A valine on a short strand, just ahead of a pair of closely spaced cysteines, marks this site on the Fe-S cluster protector protein from a Chloroflexota bacterium. The binder is a nanobody, and both chains are numbered sequentially, without antibody numbering conventions. All structures and changes in binding described here are computational predictions, unconfirmed by experiment.

Target sequence: MGGGVRSEGPAVSVCSPAASDMSSIVCVRCGRIAEPMSEPPTGGPLGRQVQASVCPDCWAEWREVSGRVIAHYGLNMGNPDHRHQLRELMKEFLNLASGHQDQAGQ

Starting nanobody: EVQLVESGGGLVQAGESLRLSCAASGSIGRSYNGGWYRQPPGKQREGVAAINYAGITNYAESVKGRFAISKANAKNTVYLQMNSLRPEDTAVYYCKVFDDSGLYWGQGTQVTVSS

Backbone model:
Amino acid sequence: MGGGVRSEGPAVSVCSPAASDMSSIVCVRCGRIAEPMSEPPTGGPLGRQVQASVCPDCWAEWREVSGRVIAHYGLNMGNPDHRHQLRELMKEFLNLASGHQDQAGQ
Amino acid sequence: EVQLVESGGGLVQAGESLRLSCAASGSIGRSYNGGWYRQPPGKQREGVAAINYAGITNYAESVKGRFAISKANAKNTVYLQMNSLRPEDTAVYYCKVFDDSGLYWGQGTQVTVSS
Repeated sequence: MGGGVRSEGPAVSVCSPAASDMSSIVCVRCGRIAEPMSEPPTGGPLGRQVQASVCPDCWAEWREVSGRVIAHYGLNMGNPDHRHQLRELMKEFLNLASGHQDQAGQ
Repeated sequence: EVQLVESGGGLVQAGESLRLSCAASGSIGRSYNGGWYRQPPGKQREGVAAINYAGITNYAESVKGRFAISKANAKNTVYLQMNSLRPEDTAVYYCKVFDDSGLYWGQGTQVTVSS
């Protein structure tokens, strides 16, 4: 059982491969093995999560669906509530874990 | 925070089997997805197997028919049964788990297969 919070050592952080430096991924939406997108497809930690977990084909499907979602609901991407709503829909579509609080008993 | 603890690695001879376990500590939902990745010496980390929240599995071509991923939701544990091991399976194996709280990686467990 290596690794615990007691494990101290100045790790040399030079050029260690990050988890996102993978030659292949197993897509969390379709289950297929694929080469990951060469760059995170969206910004921030979520973009790295998508790059590490979702194949390019499933991402392309989300992009197509998201355009229809934005148009249908009249979403304004300058509105933070709308951006949050789209992000939650993206996570559901791509089978990613949501960080948003779930309301029990509505 | 969820922490993943891998176990079950070691040194084995070609043709033998190992079973890797990846236990998630903390609160994780039954709708989680799991995966195993490996990093051979001097190479980038590569996907080996995945199991989605509904139990559907997929595998890298190089391990199909030899490896089997499974999960025990009651124990928040993901397994990788590795049969008919070959020297080219030598790598550090990493568990990946994600759910609605985040995406988590294990610390890695070494598997060494001697010919």

That valine is the target's Val26. In the starting design, binder Ala50 rests against it and Tyr37 hydrogen-bonds to its backbone, while the binder's Arg45 and Gly47 pair backbone to backbone with target Ser23 and Ser24. Every swap below is in the binder.

## Mutant 1

p.Phe98Trp + p.Gly102Phe is predicted to weaken binding relative to the starting design. Phe98 lies against target Val28 and Leu96, and Gly102 only grazes target Gln49. The enlarged side chains may crowd this region, but the mutant has no reliable pose in which to check.

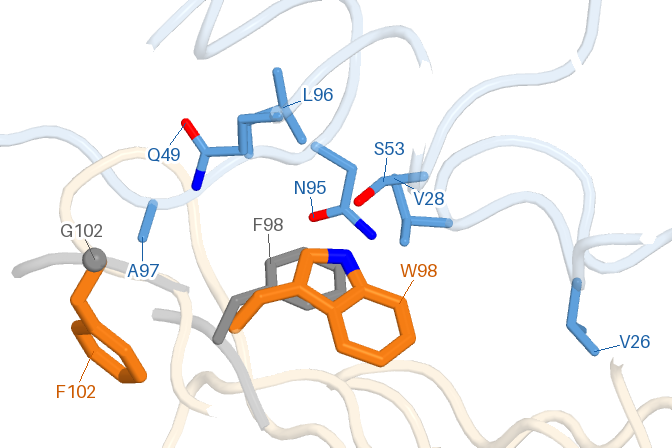
Swaps p.Phe98Trp + p.Gly102Phe overlaid on the earlier pose near target Val28, Gln49 and Leu96, with old side chains gray, new ones orange and target residues blue. Each close-up shows one of several predicted models, with close polar atoms joined by dashes; the description keeps to bonds found in a majority of the models.

## Mutant 2

p.Asn58Tyr + p.Gly102Ala leaves predicted binding about the same. Like Asn58, Tyr58 touches target Gly31, and it adds packing and a hydrogen bond to the backbone of target Cys30. Ala102 still just brushes target Gln49. The extra contacts bring no net advantage, so the starting design stays.

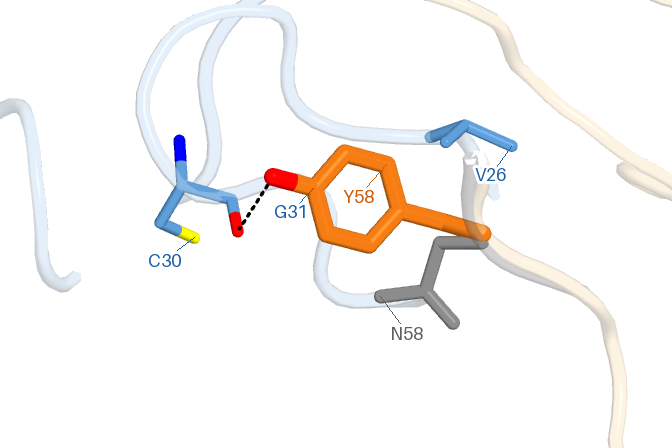
Swap p.Asn58Tyr near target Cys30 and Gly31, with the old binder overlaid on the new pose.

## Mutant 3

p.Asn33Leu + p.Ala50Met + p.Asp99Ile + p.Asp100Ser underperforms in silico. Asn33 and the two aspartates have only glancing contacts, whereas Ala50 sits directly against target Val26. Methionine may be too long for that spot, though four swaps and an uncertain pose leave the cause open.

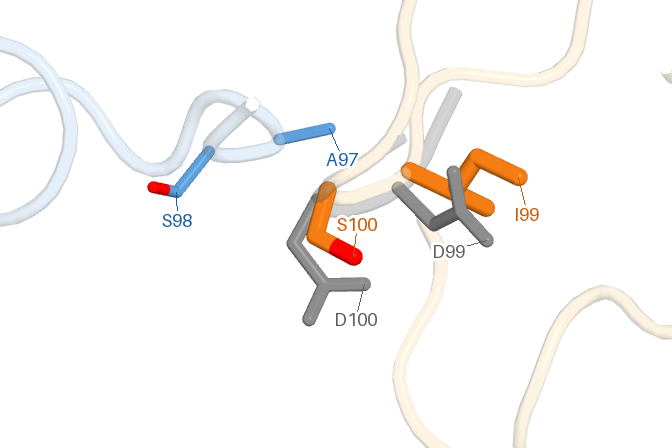
Swaps p.Asp99Ile + p.Asp100Ser overlaid on the earlier pose beside target Ala97 and Ser98.

## Mutant 4

p.Asn33Met + p.Leu103Glu gives a large predicted gain and becomes the best design so far. Asn33 only skims target Asn95, but Met33 lays its flexible, nonpolar chain against target Val28. Glu103 trades leucine's packing on target Gln49 for a hydrogen bond to target Ser16, whose hydroxyl suits a carboxylate.

The pose also shifts. Binder Tyr37 now packs against target Val26, Asn58 reaches target Arg32, and Arg45 gains a backbone hydrogen bond with target Asp21. Arg45 and Trp105 leave target Met22, and Lys96 loses its bond to target Ala52. The gain may come from either swap or from the refitting as a whole.

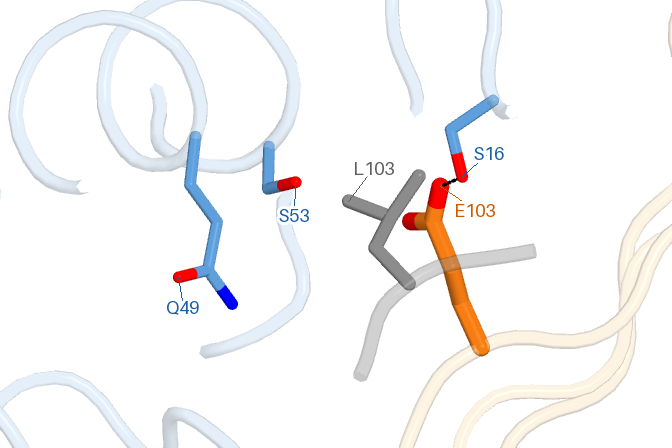
Swap p.Leu103Glu with target Ser16, Gln49 and Ser53.

## Mutant 5

With p.Asn58Asp + p.Asp100Met + p.Ser101Leu + p.Gly102Val, predicted binding is much weaker and no dependable pose emerges. Asn58 hydrogen-bonds to the backbone of target Gly31 and packs against target Arg32. Aspartate keeps the shape but lacks the amide's donor group, which could matter. So could placing three hydrophobic side chains where CDR3 scarcely meets the target.

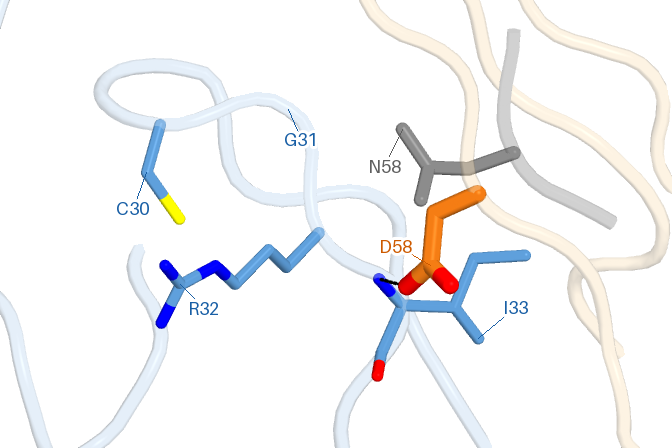
Swap p.Asn58Asp beside target Gly31 and Arg32.

## Mutant 6

p.Gly29Ser + p.Ser31Phe + p.Met33Asn + p.Phe98Asp produces a large predicted loss. Binder positions 29 and 31 have no lasting contacts, but Met33 and Phe98 both cover target Val28. Making both polar, one of them charged, plausibly leaves that valine without a partner, although the mutant cannot be placed with confidence.

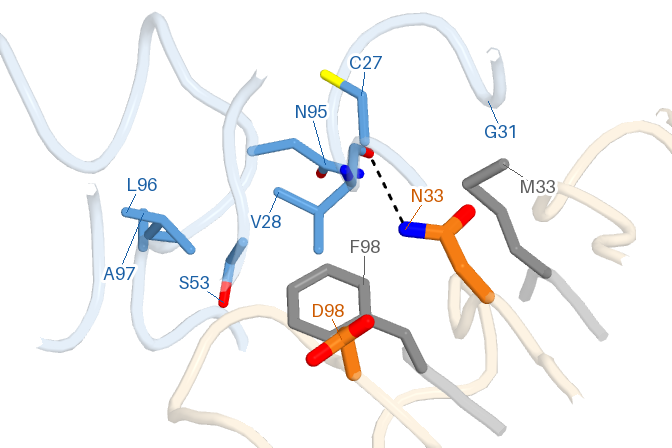
Swaps p.Met33Asn + p.Phe98Asp near target Val28, Asn95 and Leu96.

## Mutant 7

p.Asn58Lys + p.Asp100Met is predicted to bind far more weakly, with its pose unresolved. Lysine may be unable to reproduce the fit of Asn58 at target Gly31, and it would bring a positive charge near target Arg32. Met100, which replaces a marginal contact, also appears in mutant 5, so position 58 cannot take the blame alone.

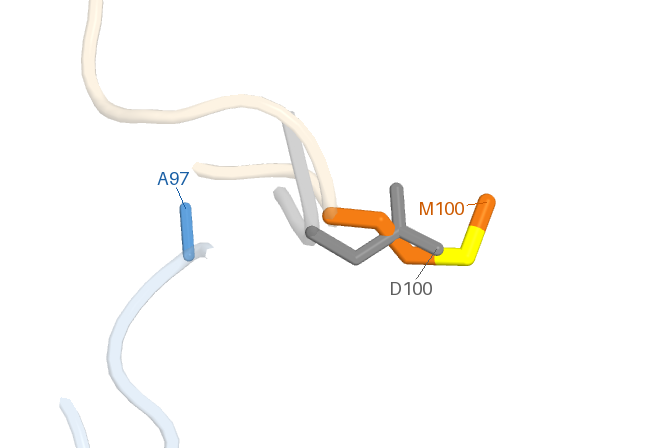
Swap p.Asp100Met overlaid on the earlier pose near target Ala97.

## Mutant 8

p.Ala54Arg + p.Asp100Arg is predicted to strengthen binding and is carried forward. Where Asp100 grazes target Ala97 and Ser98, Arg100 forms a backbone-to-backbone hydrogen bond with target Gly99. Binder Met33 gains contact with target Gly31, while position 54 stays clear of the target. The new bond needs no arginine side chain, so altered loop placement or overall charge may be responsible.

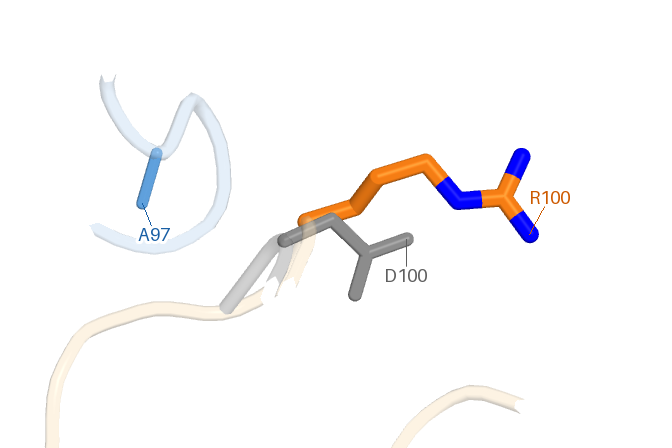
Swap p.Asp100Arg near target Ala97.

## Mutant 9

p.Arg54Ala + p.Phe98Leu + p.Arg100Tyr + p.Glu103Leu underperforms badly in silico and yields no trustworthy pose. It removes both new arginines, shrinks the side chain lying against target Val28 and Asn95, and gives up the carboxylate that bonds to target Ser16. Leucine cannot replace that bond, but this is only one candidate cause.

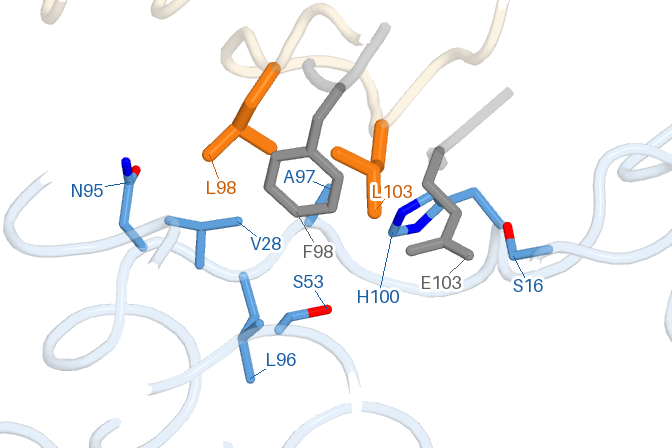
Swaps p.Phe98Leu + p.Glu103Leu with target Ser16, Val28 and Asn95.

## Mutant 10

For p.Asn58Ser + p.Phe98Met, the result is a large predicted loss. Ser58 loses the hydrogen bond to target Gly31 and the packing on target Arg32, probably because it is too short. Met98 merely brushes target Leu96, abandoning target Val28 and Asn95. The pose shifts and binder Met33 leaves target Gly31, so the hold on this loop loosens at several points.

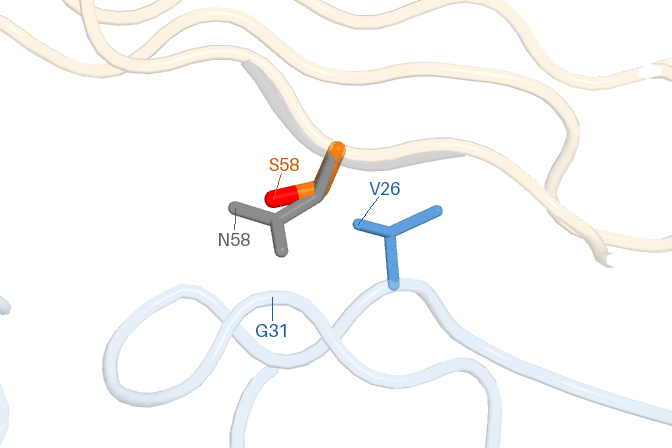
Swap p.Asn58Ser near target Val26 and Gly31, with the old binder overlaid on the new pose.

## Mutant 11

p.Met33Phe + p.Tyr59Met is predicted to bind more weakly. Phe33 keeps methionine's contact with target Gly31, and position 59 remains at the fringe of target Ile33. The contacts do not explain the loss, though a rigid ring may fit less readily than methionine.

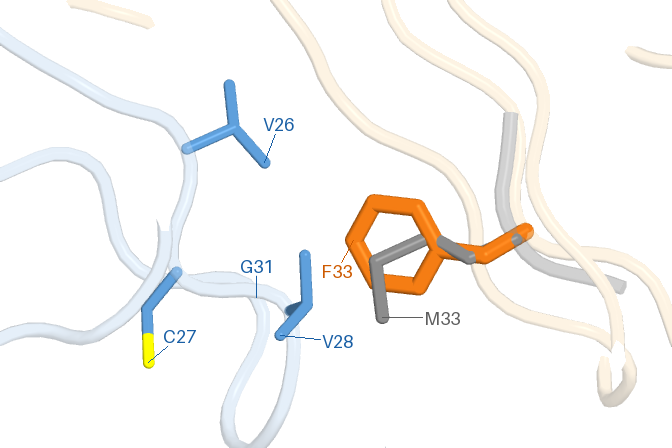
Swap p.Met33Phe beside target Val26, Val28 and Gly31.

## Mutant 12

Predicted binding is far weaker with p.Phe98Lys + p.Arg100Glu + p.Ser101Tyr + p.Glu103Asp, and the pose is uncertain. Lys98 puts a charge where phenylalanine meets target Val28, and the shorter Asp103 may fail to reach target Ser16. The charge at position 100 also reverses, while Tyr101 replaces a serine with no steady partner.

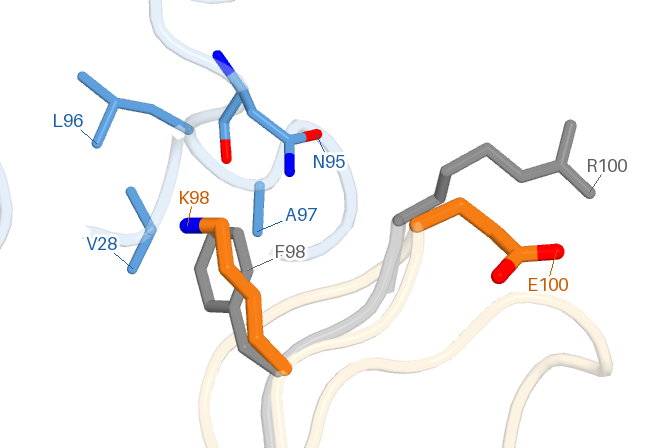
Swaps p.Phe98Lys + p.Arg100Glu overlaid on the earlier pose near target Val28, Asn95 and Ala97.

## Mutant 13

p.Phe98Asn + p.Ser101Tyr outperforms the best design so far in silico and replaces it. Asn98 gives up phenylalanine's packing and only brushes target Val28, while Tyr101 makes light contact with target Ala97, Gly99, His100 and Gln101. Such faint contacts do not clearly account for the gain, but a ring at position 98 is evidently dispensable here.

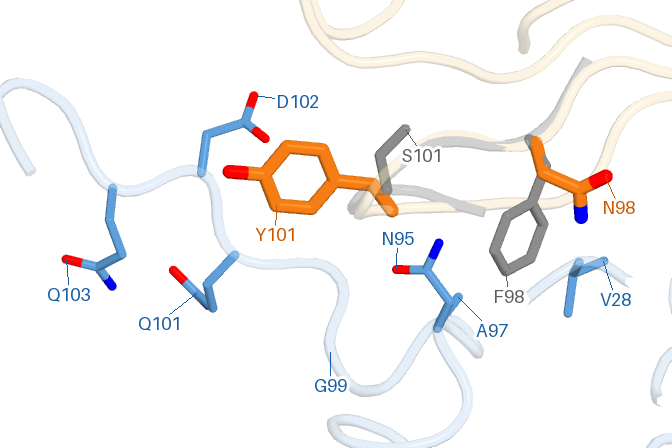
Swaps p.Phe98Asn + p.Ser101Tyr with target Val28, Ala97, Gly99 and Gln101.

## Mutant 14

p.Arg100Glu + p.Tyr101Val is predicted to weaken binding sharply. Arg100 by now only skims target Ala97 and Ser98, and Glu100 retains just the first. Val101 loses tyrosine's reach toward target Gly99, His100 and Gln101, while binder Tyr53 gains packing on target Asn95. The tyrosine's broad surface may matter, but these modest changes hardly explain so large a loss.

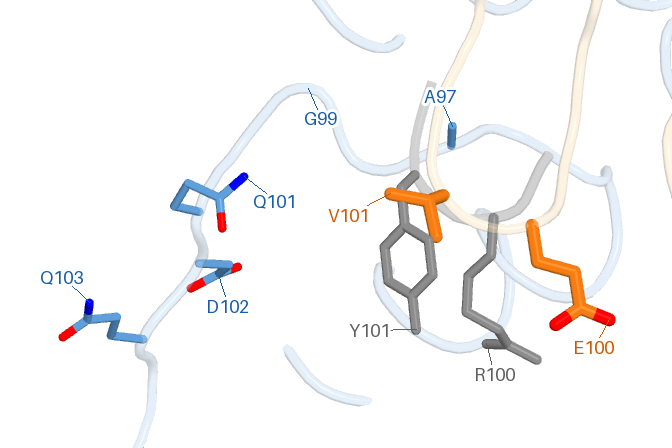
Swaps p.Arg100Glu + p.Tyr101Val near target Ala97, Gly99 and Gln101.

## Mutant 15

p.Ile28Asp + p.Gly34Glu + p.Tyr53Ser + p.Tyr59Gln brings a predicted gain, and all four swaps are kept. Binder positions 28, 34 and 53 have no steady contact before or after, and Gln59, like the tyrosine, just grazes target Ile33. Elsewhere, binder Tyr32 now packs against target Asn95 and Asn98 against target Val28. The benefit therefore seems indirect, perhaps through a resettling of the loops.

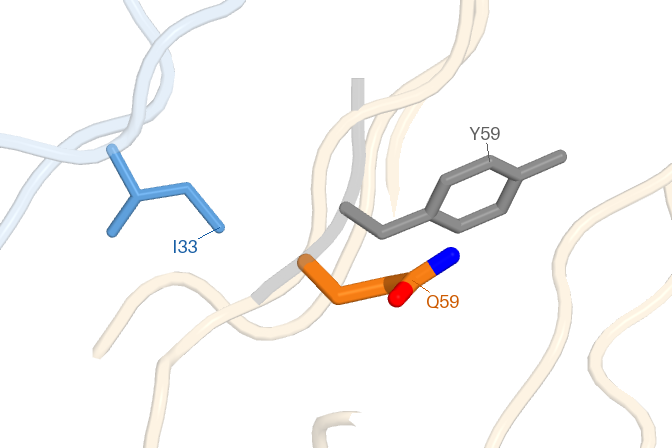
Swap p.Tyr59Gln beside target Ile33.

## Mutant 16

p.Tyr32Gln + p.Arg100Gln makes little difference to predicted binding and is not adopted. Gln32 has a lighter touch on target Asn95 than tyrosine, and Gln100 skims target Ala97 and Ser98 as arginine does. Neither the ring nor the positive charge appears essential.

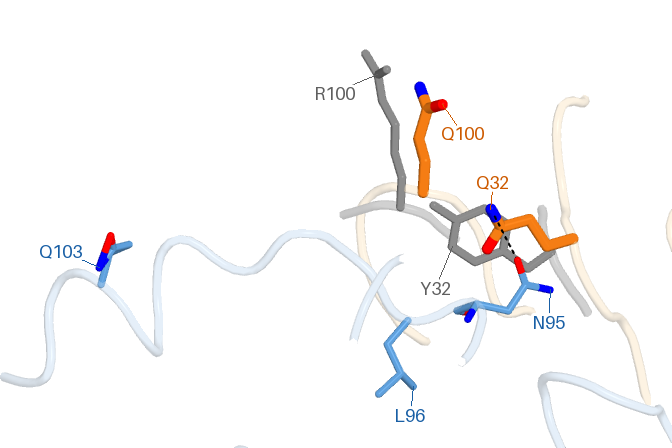
Swaps p.Tyr32Gln + p.Arg100Gln near target Asn95, Leu96 and Gln103.

## Mutant 17

Predicted binding is essentially unchanged by p.Ser31Pro + p.Arg100Asp, so neither swap is kept. Position 31 stays off the target, and Asp100 brushes only target Ala97. Binder Tyr32 gains a hydrogen bond to the backbone of target Asn95, while Asn98 loses its packing on target Val28. Negative charge at position 100 is thus unlikely to explain mutant 14 by itself.

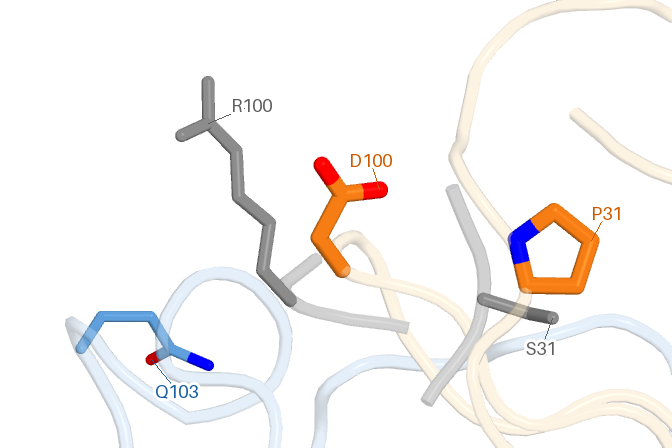
Swaps p.Ser31Pro + p.Arg100Asp with target Gln103.

## What the target favors

The best design overall is mutant 15, which accumulates the swaps of mutants 4, 8 and 13 along with its own. It has a confidently modelled interface and is predicted to bind far more tightly than the start.

Final nanobody: EVQLVESGGGLVQAGESLRLSCAASGSDGRSYMEGWYRQPPGKQREGVAAINSRGITNQAESVKGRFAISKANAKNTVYLQMNSLRPEDTAVYYCKVNDRYGEYWGQGTQVTVSS

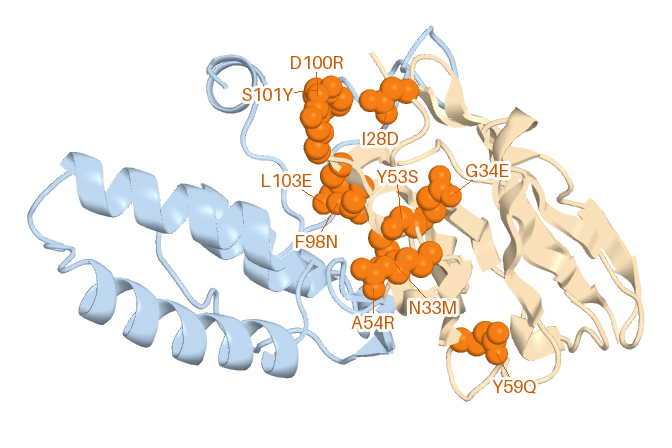
The final complex, with the target pale blue, the binder pale orange and side chains that differ from the start as orange spheres.

The predictions favor a binder that grips the target strand with its framework. Binder Arg45 and Gly47 pair with the backbone at target Asp21, Ser23 and Ser24, the ring of Tyr37 covers target Met22, Ile25 and Val26, and Trp105 lies against target Ser16 and Pro17. None of these binder residues is varied, so their importance is inferred from contacts.

Around that core, the predictions favor flexible, nonpolar Met33 over target Val26, Val28 and Gly31, with a small Ala50 alongside. Binder position 58 suits a neutral hydrogen-bonding side chain long enough to reach the target's cysteine loop, asparagine or possibly tyrosine. Glu103 supplies a long acceptor for target Ser16 and Ser53. Neutral Asn98 works together with Tyr101, while binder positions 32 and 100 allow some latitude.

Predicted losses accompany charges at binder positions 58 and 98, serine at 58, methionine at 50, phenylalanine at 33, and replacement of Glu103. These are best avoided, although each is seen only in combination with other swaps.